Nanobody design against a plasmid stabilization system protein

The target is a plasmid stabilization system protein from an unclassified Olsenella, and the binder is a nanobody. All structures and binding effects here are model predictions, so experiments might show something different.

Target sequence: MTYRVLTTPAYEERFSTVLDYRLKYYGRRSAERLVSAQEKAQSLLGGTPFMGTSLVKADTAPEPGALRWVKVERYIAVYRAIEKDEAVVLLDLFHASENWRSRVAGYLRKE

Starting nanobody: EVQLVESGGGVVQPGGSLRLSCVASRITISSKMMAWYRQTPGNQRDWLATILPNGFAFYADSVKGRFTVSRDNAKNTVYLQMNSLRPEDTALYYCRDWRYSYWGQGTLVTVSS

A model of the two together, with the target as the first chain:
Amino acid sequence: MTYRVLTTPAYEERFSTVLDYRLKYYGRRSAERLVSAQEKAQSLLGGTPFMGTSLVKADTAPEPGALRWVKVERYIAVYRAIEKDEAVVLLDLFHASENWRSRVAGYLRKE
Amino acid sequence: EVQLVESGGGVVQPGGSLRLSCVASRITISSKMMAWYRQTPGNQRDWLATILPNGFAFYADSVKGRFTVSRDNAKNTVYLQMNSLRPEDTALYYCRDWRYSYWGQGTLVTVSS
Repeated sequence: MTYRVLTTPAYEERFSTVLDYRLKYYGRRSAERLVSAQEKAQSLLGGTPFMGTSLVKADTAPEPGALRWVKVERYIAVYRAIEKDEAVVLLDLFHASENWRSRVAGYLRKE
Repeated sequence: EVQLVESGGGVVQPGGSLRLSCVASRITISSKMMAWYRQTPGNQRDWLATILPNGFAFYADSVKGRFTVSRDNAKNTVYLQMNSLRPEDTALYYCRDWRYSYWGQGTLVTVSS
């Protein structure tokens, strides 16, 4: 079945910031590619919620609720798939070239 | 409770036009990205168009040049103007606030002679 795909305020803020930046500095086509890529990613995650690369601590097997990521153009979308709710929750968005693995590690340590 | 209600669907001949409406209640959509989708039986929902709060819009290649999304924030409404309709546009059409993954009943568009 198809999972619902939800976003968090953090994800929305980051996505909107990137979209506005592309519109301002790179024009309509660049922004359109990002919107199209985001929509394709949401559709894919709805149908195959567990296909994203798992982010696990060393020596830890990934669980269904593990933190995962997929690429959206040049960006890393970090998410969880929540089986009980049949939902994918997009948590945050990072540029692939930044040290995003270090920044995501904070999410893992909080638990 | 928050509701998005689609309307304006119907039966139309190939080459015809329809205007769909999406009226929101219990939530103000003026600051929201809003989007249109369609679905045929046995398939995933296909994204068609997204409109930003400022009115700037993006379209899937399959409908670019034929469909136009617009908004009337005073009426808390988003529209989809569909021109040059084809049999393959036959589907159930949905709108939504980009953040909420709630899917209502939709509005049915049938394109046939």

Numbering is sequential along each chain, without an antibody scheme. The starting nanobody lies across the target's helices and a neighboring strand. Its framework residues Tyr37 and Trp47 meet target Glu39, and its Lys64 forms a salt bridge with target Glu32. In the CDR2 loop, Phe56 rests against target Leu23 and Arg28, and Phe58 against Ala31, Glu32 and Val35. In CDR3, Trp98 covers a target patch around Phe15, while Arg99 pairs with target Glu12.

1. How does L52Y in CDR2 compare with the starting design? Prediction: It ranks lower. Leu52 grazes target Leu19 and Leu23, whereas the tyrosine cannot be placed reliably. A larger, more polar side chain may suit this hydrophobic spot poorly, but that is uncertain. The starting design remains the current lead.

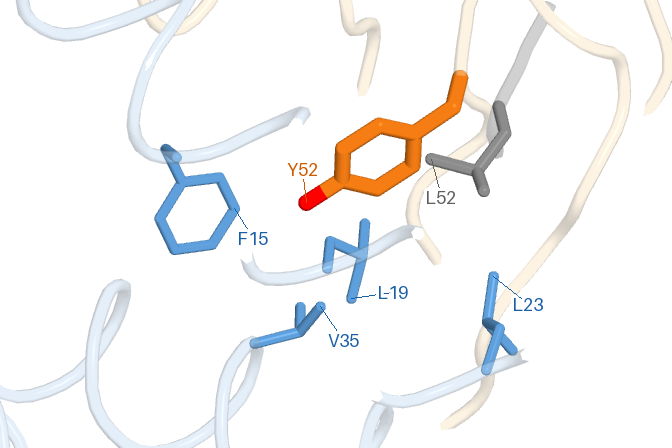
L52Y, with the old side chain gray, the new one orange, and target Phe15, Leu19, Leu23 and Val35 blue. The close-ups each come from a single predicted structure, whose polar contacts are dashed; the description keeps to bonds found in a majority of the models.

2. What happens with S31K in CDR1 and F58L in CDR2 together? Prediction: Modelled binding is much stronger, and both replacements are kept. Neither residue at position 31 holds a steady target contact. Leu58 retains the phenylalanine's packing against target Ala31 and Glu32 but trades Val35 for Leu19. Nearby, the backbone of binder Tyr59 gains a hydrogen bond to target Glu32, and binder Asp61 a salt bridge to target Arg29. Leucine may let this stretch settle better, though neither replacement can be credited alone.

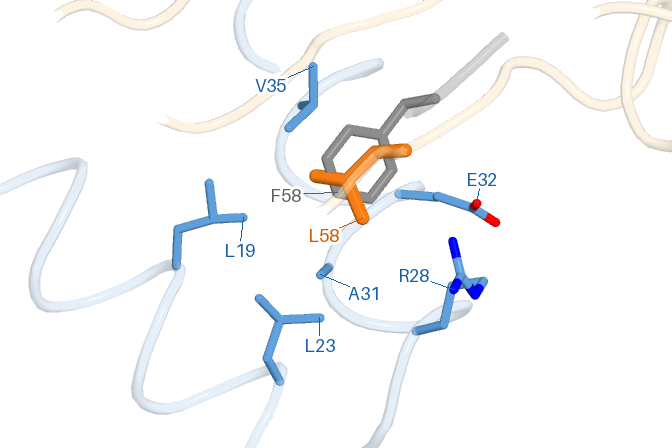
F58L among target Leu19, Ala31, Glu32 and Val35.

3. How does F56V in CDR2 fare? Prediction: It ranks higher and becomes the current lead. Valine keeps the contact with target Leu23 and gives up the ring's packing against Arg28. A compact side chain may fit more easily, although no new contact explains the gain.

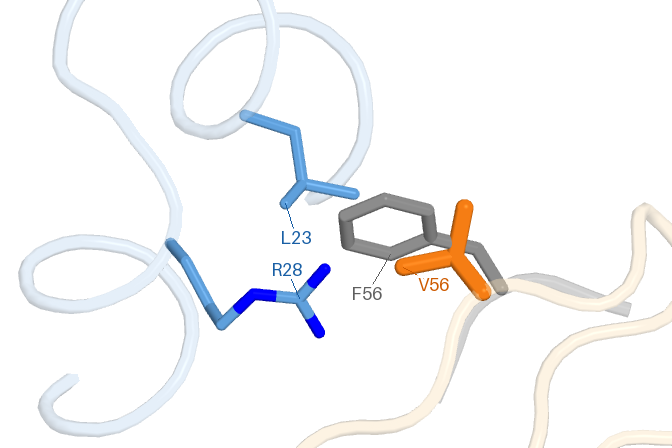
F56V beside target Leu23 and Arg28.

4. What does M33I in CDR1 do? Prediction: Computed binding is stronger, so Ile33 is carried forward. Methionine lies against target Leu19, while isoleucine meets Glu12. Binder Trp98 and Arg99 also gain backbone hydrogen bonds to target Thr7, although Trp98 leaves target Tyr11. The stiffer, branched residue may help seat CDR3 along the target's strand.

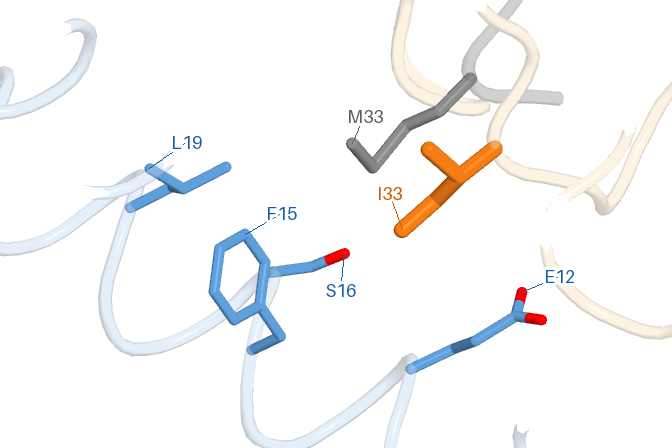
M33I with target Glu12, Phe15, Ser16 and Leu19.

5. Where does K32I in CDR1 rank? Prediction: Higher, and it joins the current lead. Both side chains only brush target Glu12. Elsewhere, the backbone of binder Ile33 gains a hydrogen bond to that glutamate, and binder Thr50 and Leu52 reach target Val35 and Ser16, respectively. Binder Val56 leaves target Leu23, and binder Arg96 loses a salt bridge to target Glu39. The benefit appears indirect, perhaps through loop shape.

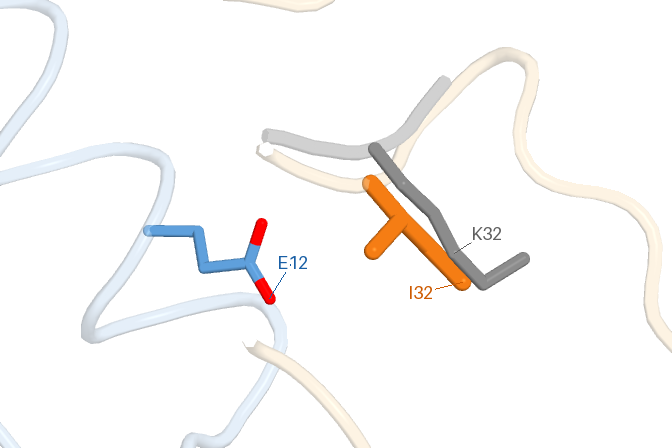
K32I near target Glu12.

6. What follows from R96D in CDR3? Prediction: Expected binding is much weaker, and Arg96 stays. Arginine donates a hydrogen bond to the backbone of target Val5, while aspartate makes no lasting contact. Binder Trp98 also loses its packing against target Glu12. Shorter reach probably matters, and a negative charge near target Glu39 may add to the cost.

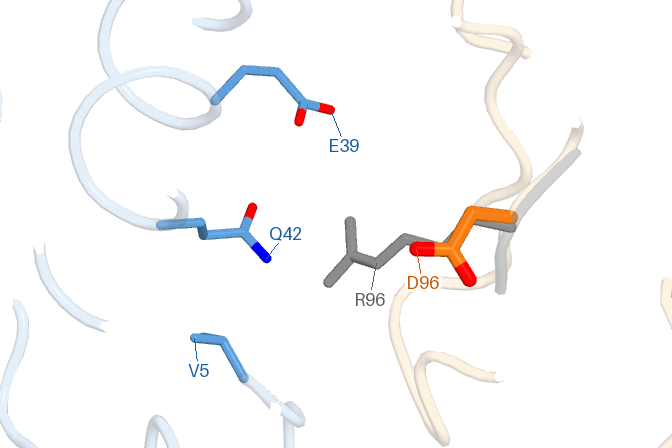
R96D with target Val5, Glu39 and Gln42.

7. How do S101G and Y102P in CDR3 fare together? Prediction: The pair ranks far lower and is dropped. Ser101 skims target Arg4, Val5 and Leu6, and Tyr102 skims Arg4; neither new residue keeps a steady contact. Glycine loosens a backbone and proline restricts it, so a change in loop shape may matter more than these faint contacts. The trial does not separate their effects.

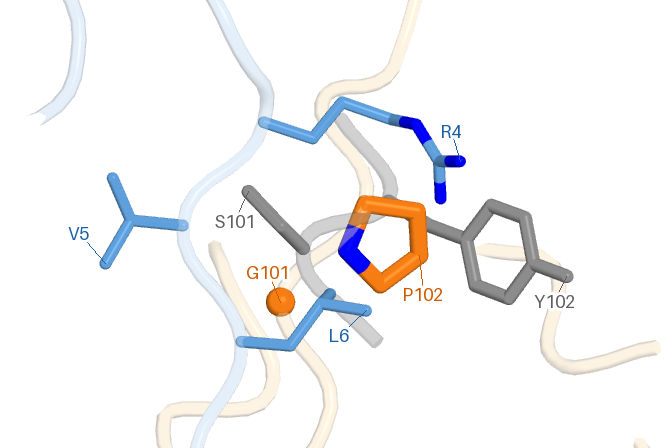
S101G and Y102P beside target Arg4, Val5 and Leu6.

8. What is the effect of A57N in CDR2 with R99Y in CDR3? Prediction: Modelled binding is weaker, and neither is kept. Position 57 retains its backbone hydrogen bond to target Arg28. Tyr99 preserves the backbone bonds to target Thr7 and Glu12 and the packing against Thr8 and Pro9, but being neutral, it cannot form arginine's salt bridge to Glu12. That loss is a plausible cause, though it is not tested alone.

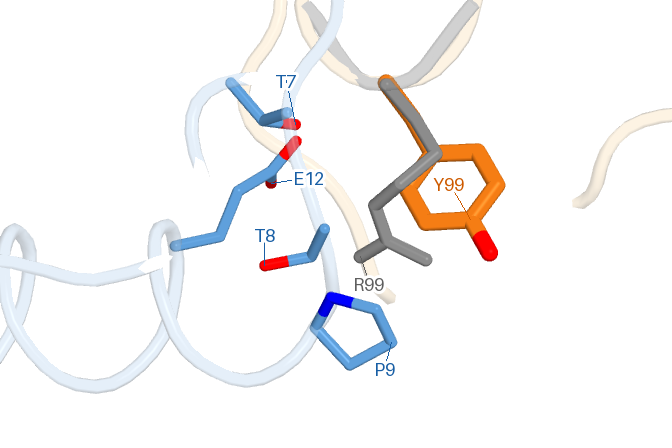
R99Y with target Thr7, Thr8, Pro9 and Glu12.

9. How does K31N in CDR1 compare? Prediction: It ranks about the same, and Lys31 remains. Lysine and asparagine each make only glancing contact with target Glu12, suggesting that this position does not need a positive charge.

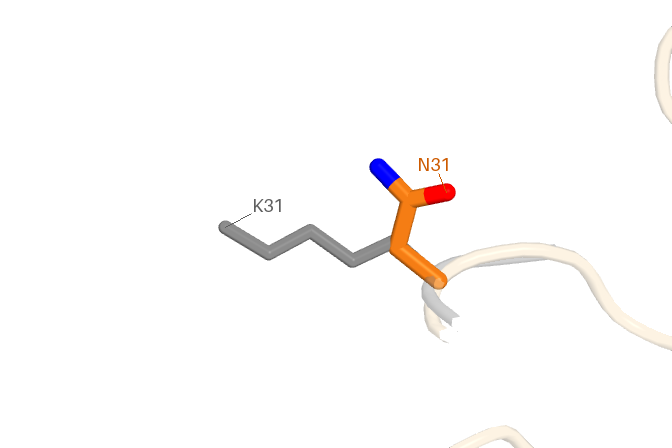
K31N, with no target residue close enough to be drawn.

10. What does R96F in CDR3 do? Prediction: Computed binding is weaker, leaving the current lead unchanged. Phenylalanine just grazes target Gln42, and its ring cannot supply arginine's hydrogen bond to the target's Val5 backbone. Bulk alone seems an incomplete substitute for a long hydrogen-bond donor.

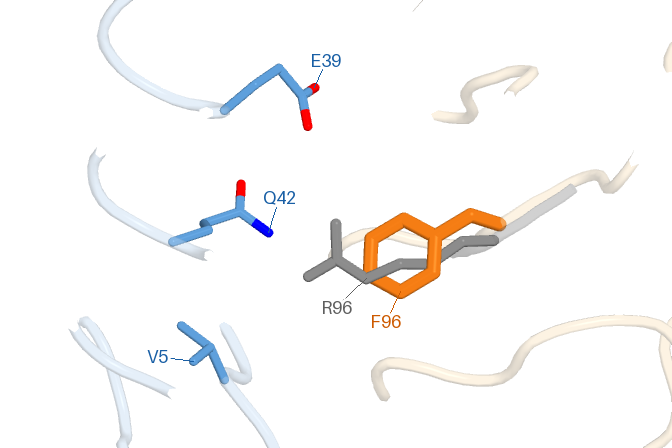
R96F with target Val5, Glu39 and Gln42.

11. Where does T50V in CDR2 rank? Prediction: About level with the current lead, which keeps Thr50. Threonine and valine have similar shapes and both rest against target Val35, so the hydroxyl appears dispensable.

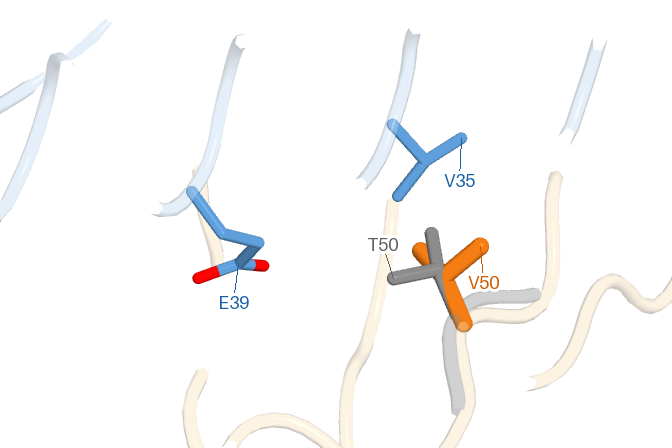
T50V beside target Val35 and Glu39.

12. What happens with R96N in CDR3? Prediction: The design ranks far lower and is set aside. The hydrogen bond to target Val5 disappears, and asparagine finds no stable partner. Since this neutral residue also fares badly, negative charge alone is unlikely to explain the aspartate result. All the replacements here lose the bond, and the short ones cost most.

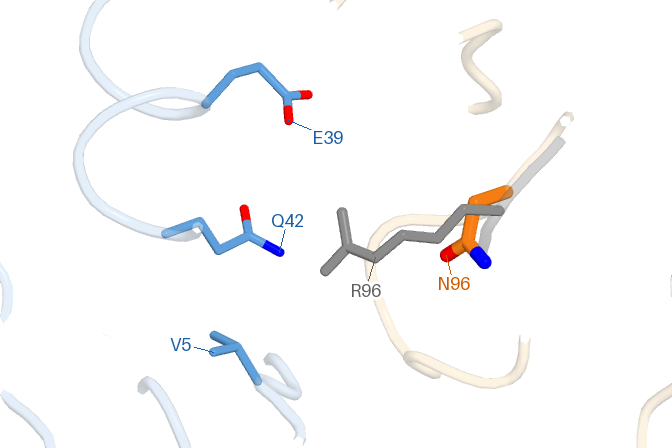
R96N with target Val5, Glu39 and Gln42.

13. How does A57G in CDR2 fare alongside S101G in CDR3? Prediction: Expected binding is essentially unchanged, and neither is adopted. Gly57 maintains the backbone bond to target Arg28, and Gly101, like serine, lightly touches target Arg4, Val5 and Leu6. This points toward Y102P as the problem in trial 7, although proline is never tried alone.

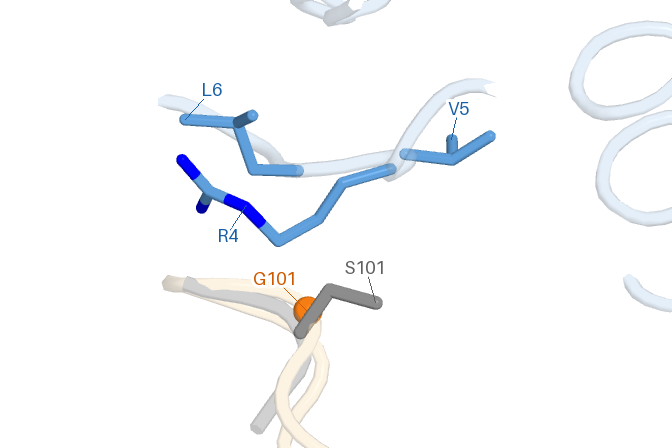
S101G beside target Arg4, Val5 and Leu6.

14. What follows from Y100V in CDR3? Prediction: Modelled binding is much weaker, so Tyr100 stays. Valine packs against target Leu6, but the tyrosine's backbone hydrogen bond to target Arg4 is gone. Binder Ile33 also loses its packing and hydrogen bond with target Glu12. Tyrosine may support a loop arrangement on which both CDR3 and CDR1 depend.

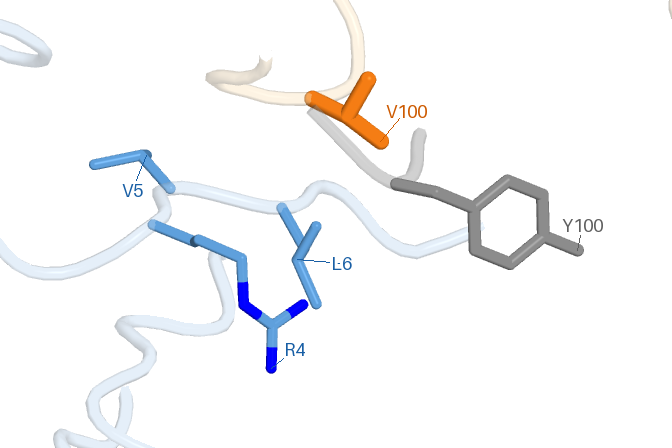
Y100V with target Arg4, Val5 and Leu6.

15. What is the effect of T50E in CDR2 with W98L in CDR3? Prediction: The pair ranks far lower and is discarded. The nanobody docks differently. Position 50 leaves target Val35, and its glutamate forms a salt bridge with target Arg28 while lying near the like-charged Glu32. Leu98 only brushes that same Glu32, losing tryptophan's backbone bonds to target Thr7 and its packing against Thr7, Glu12, Phe15 and Gln38. Removing a broad ring, adding charge at a hydrophobic contact, or both could be responsible.

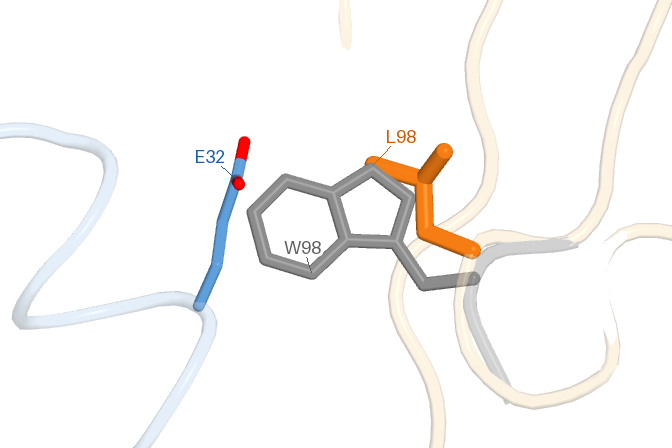
W98L near target Glu32, with the old binder laid onto the new pose.

16. How does A57Y in CDR2 compare? Prediction: Its rank is about the same, and Ala57 remains. The hydrogen bond to target Arg28 persists, as it does with asparagine and glycine. It comes from the binder's backbone, which probably explains why side-chain size matters little.

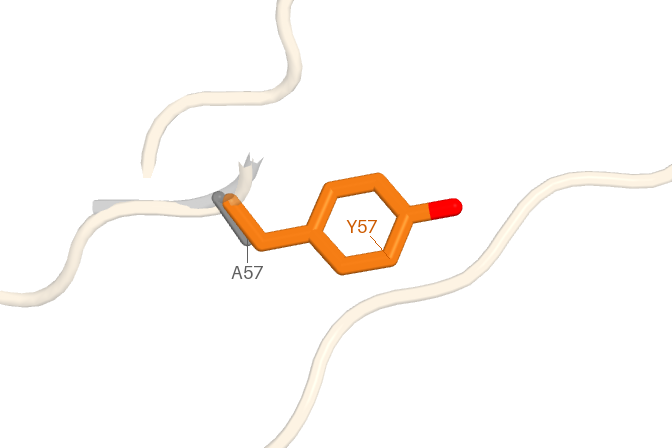
A57Y, with no target residue near enough to be shown.

The best design overall comes from trial 5. It carries S31K, K32I, M33I, F56V and F58L, ranks far higher than the start, and has a confidently predicted interface.

Final nanobody: EVQLVESGGGVVQPGGSLRLSCVASRITISKIIMAWYRQTPGNQRDWLATILPNGVALYADSVKGRFTVSRDNAKNTVYLQMNSLRPEDTALYYCRDWRYSYWGQGTLVTVSS

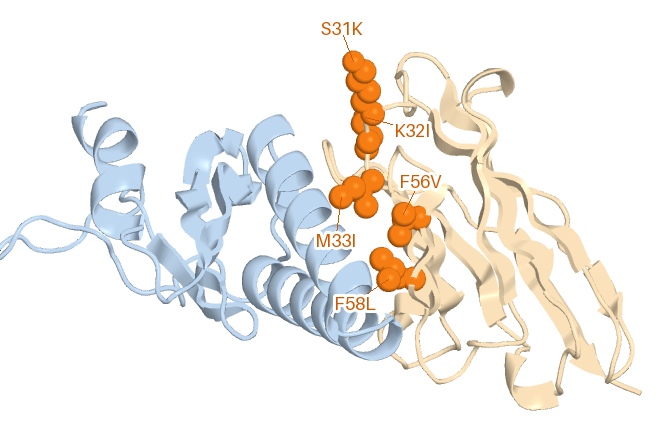
The final complex, with the target pale blue, the binder pale orange, and side chains that differ from the start as orange spheres.

The predictions favor a binder whose CDR3 hydrogen-bonds along the target strand from Arg4 to Thr7. That means a long donor at Arg96, a broad aromatic ring at Trp98, a positive Arg99 facing target Glu12, and tyrosine at position 100, though the evidence for 98 and 99 comes from paired replacements. Against the helices, they favor modestly sized, uncharged binder side chains: threonine or valine at 50, leucine at 52, valine at 56 and probably leucine at 58. Isoleucine suits positions 32 and 33, while 31 and 57 appear tolerant. Framework Tyr37, Trp47 and Lys64 also contact the helices but are untested.

The predictions disfavor short side chains or phenylalanine at binder position 96, valine at 100 and tyrosine at 52. With less certainty about each one's share, they also argue against glutamate at 50, leucine at 98, loss of charge at 99 and proline at 102.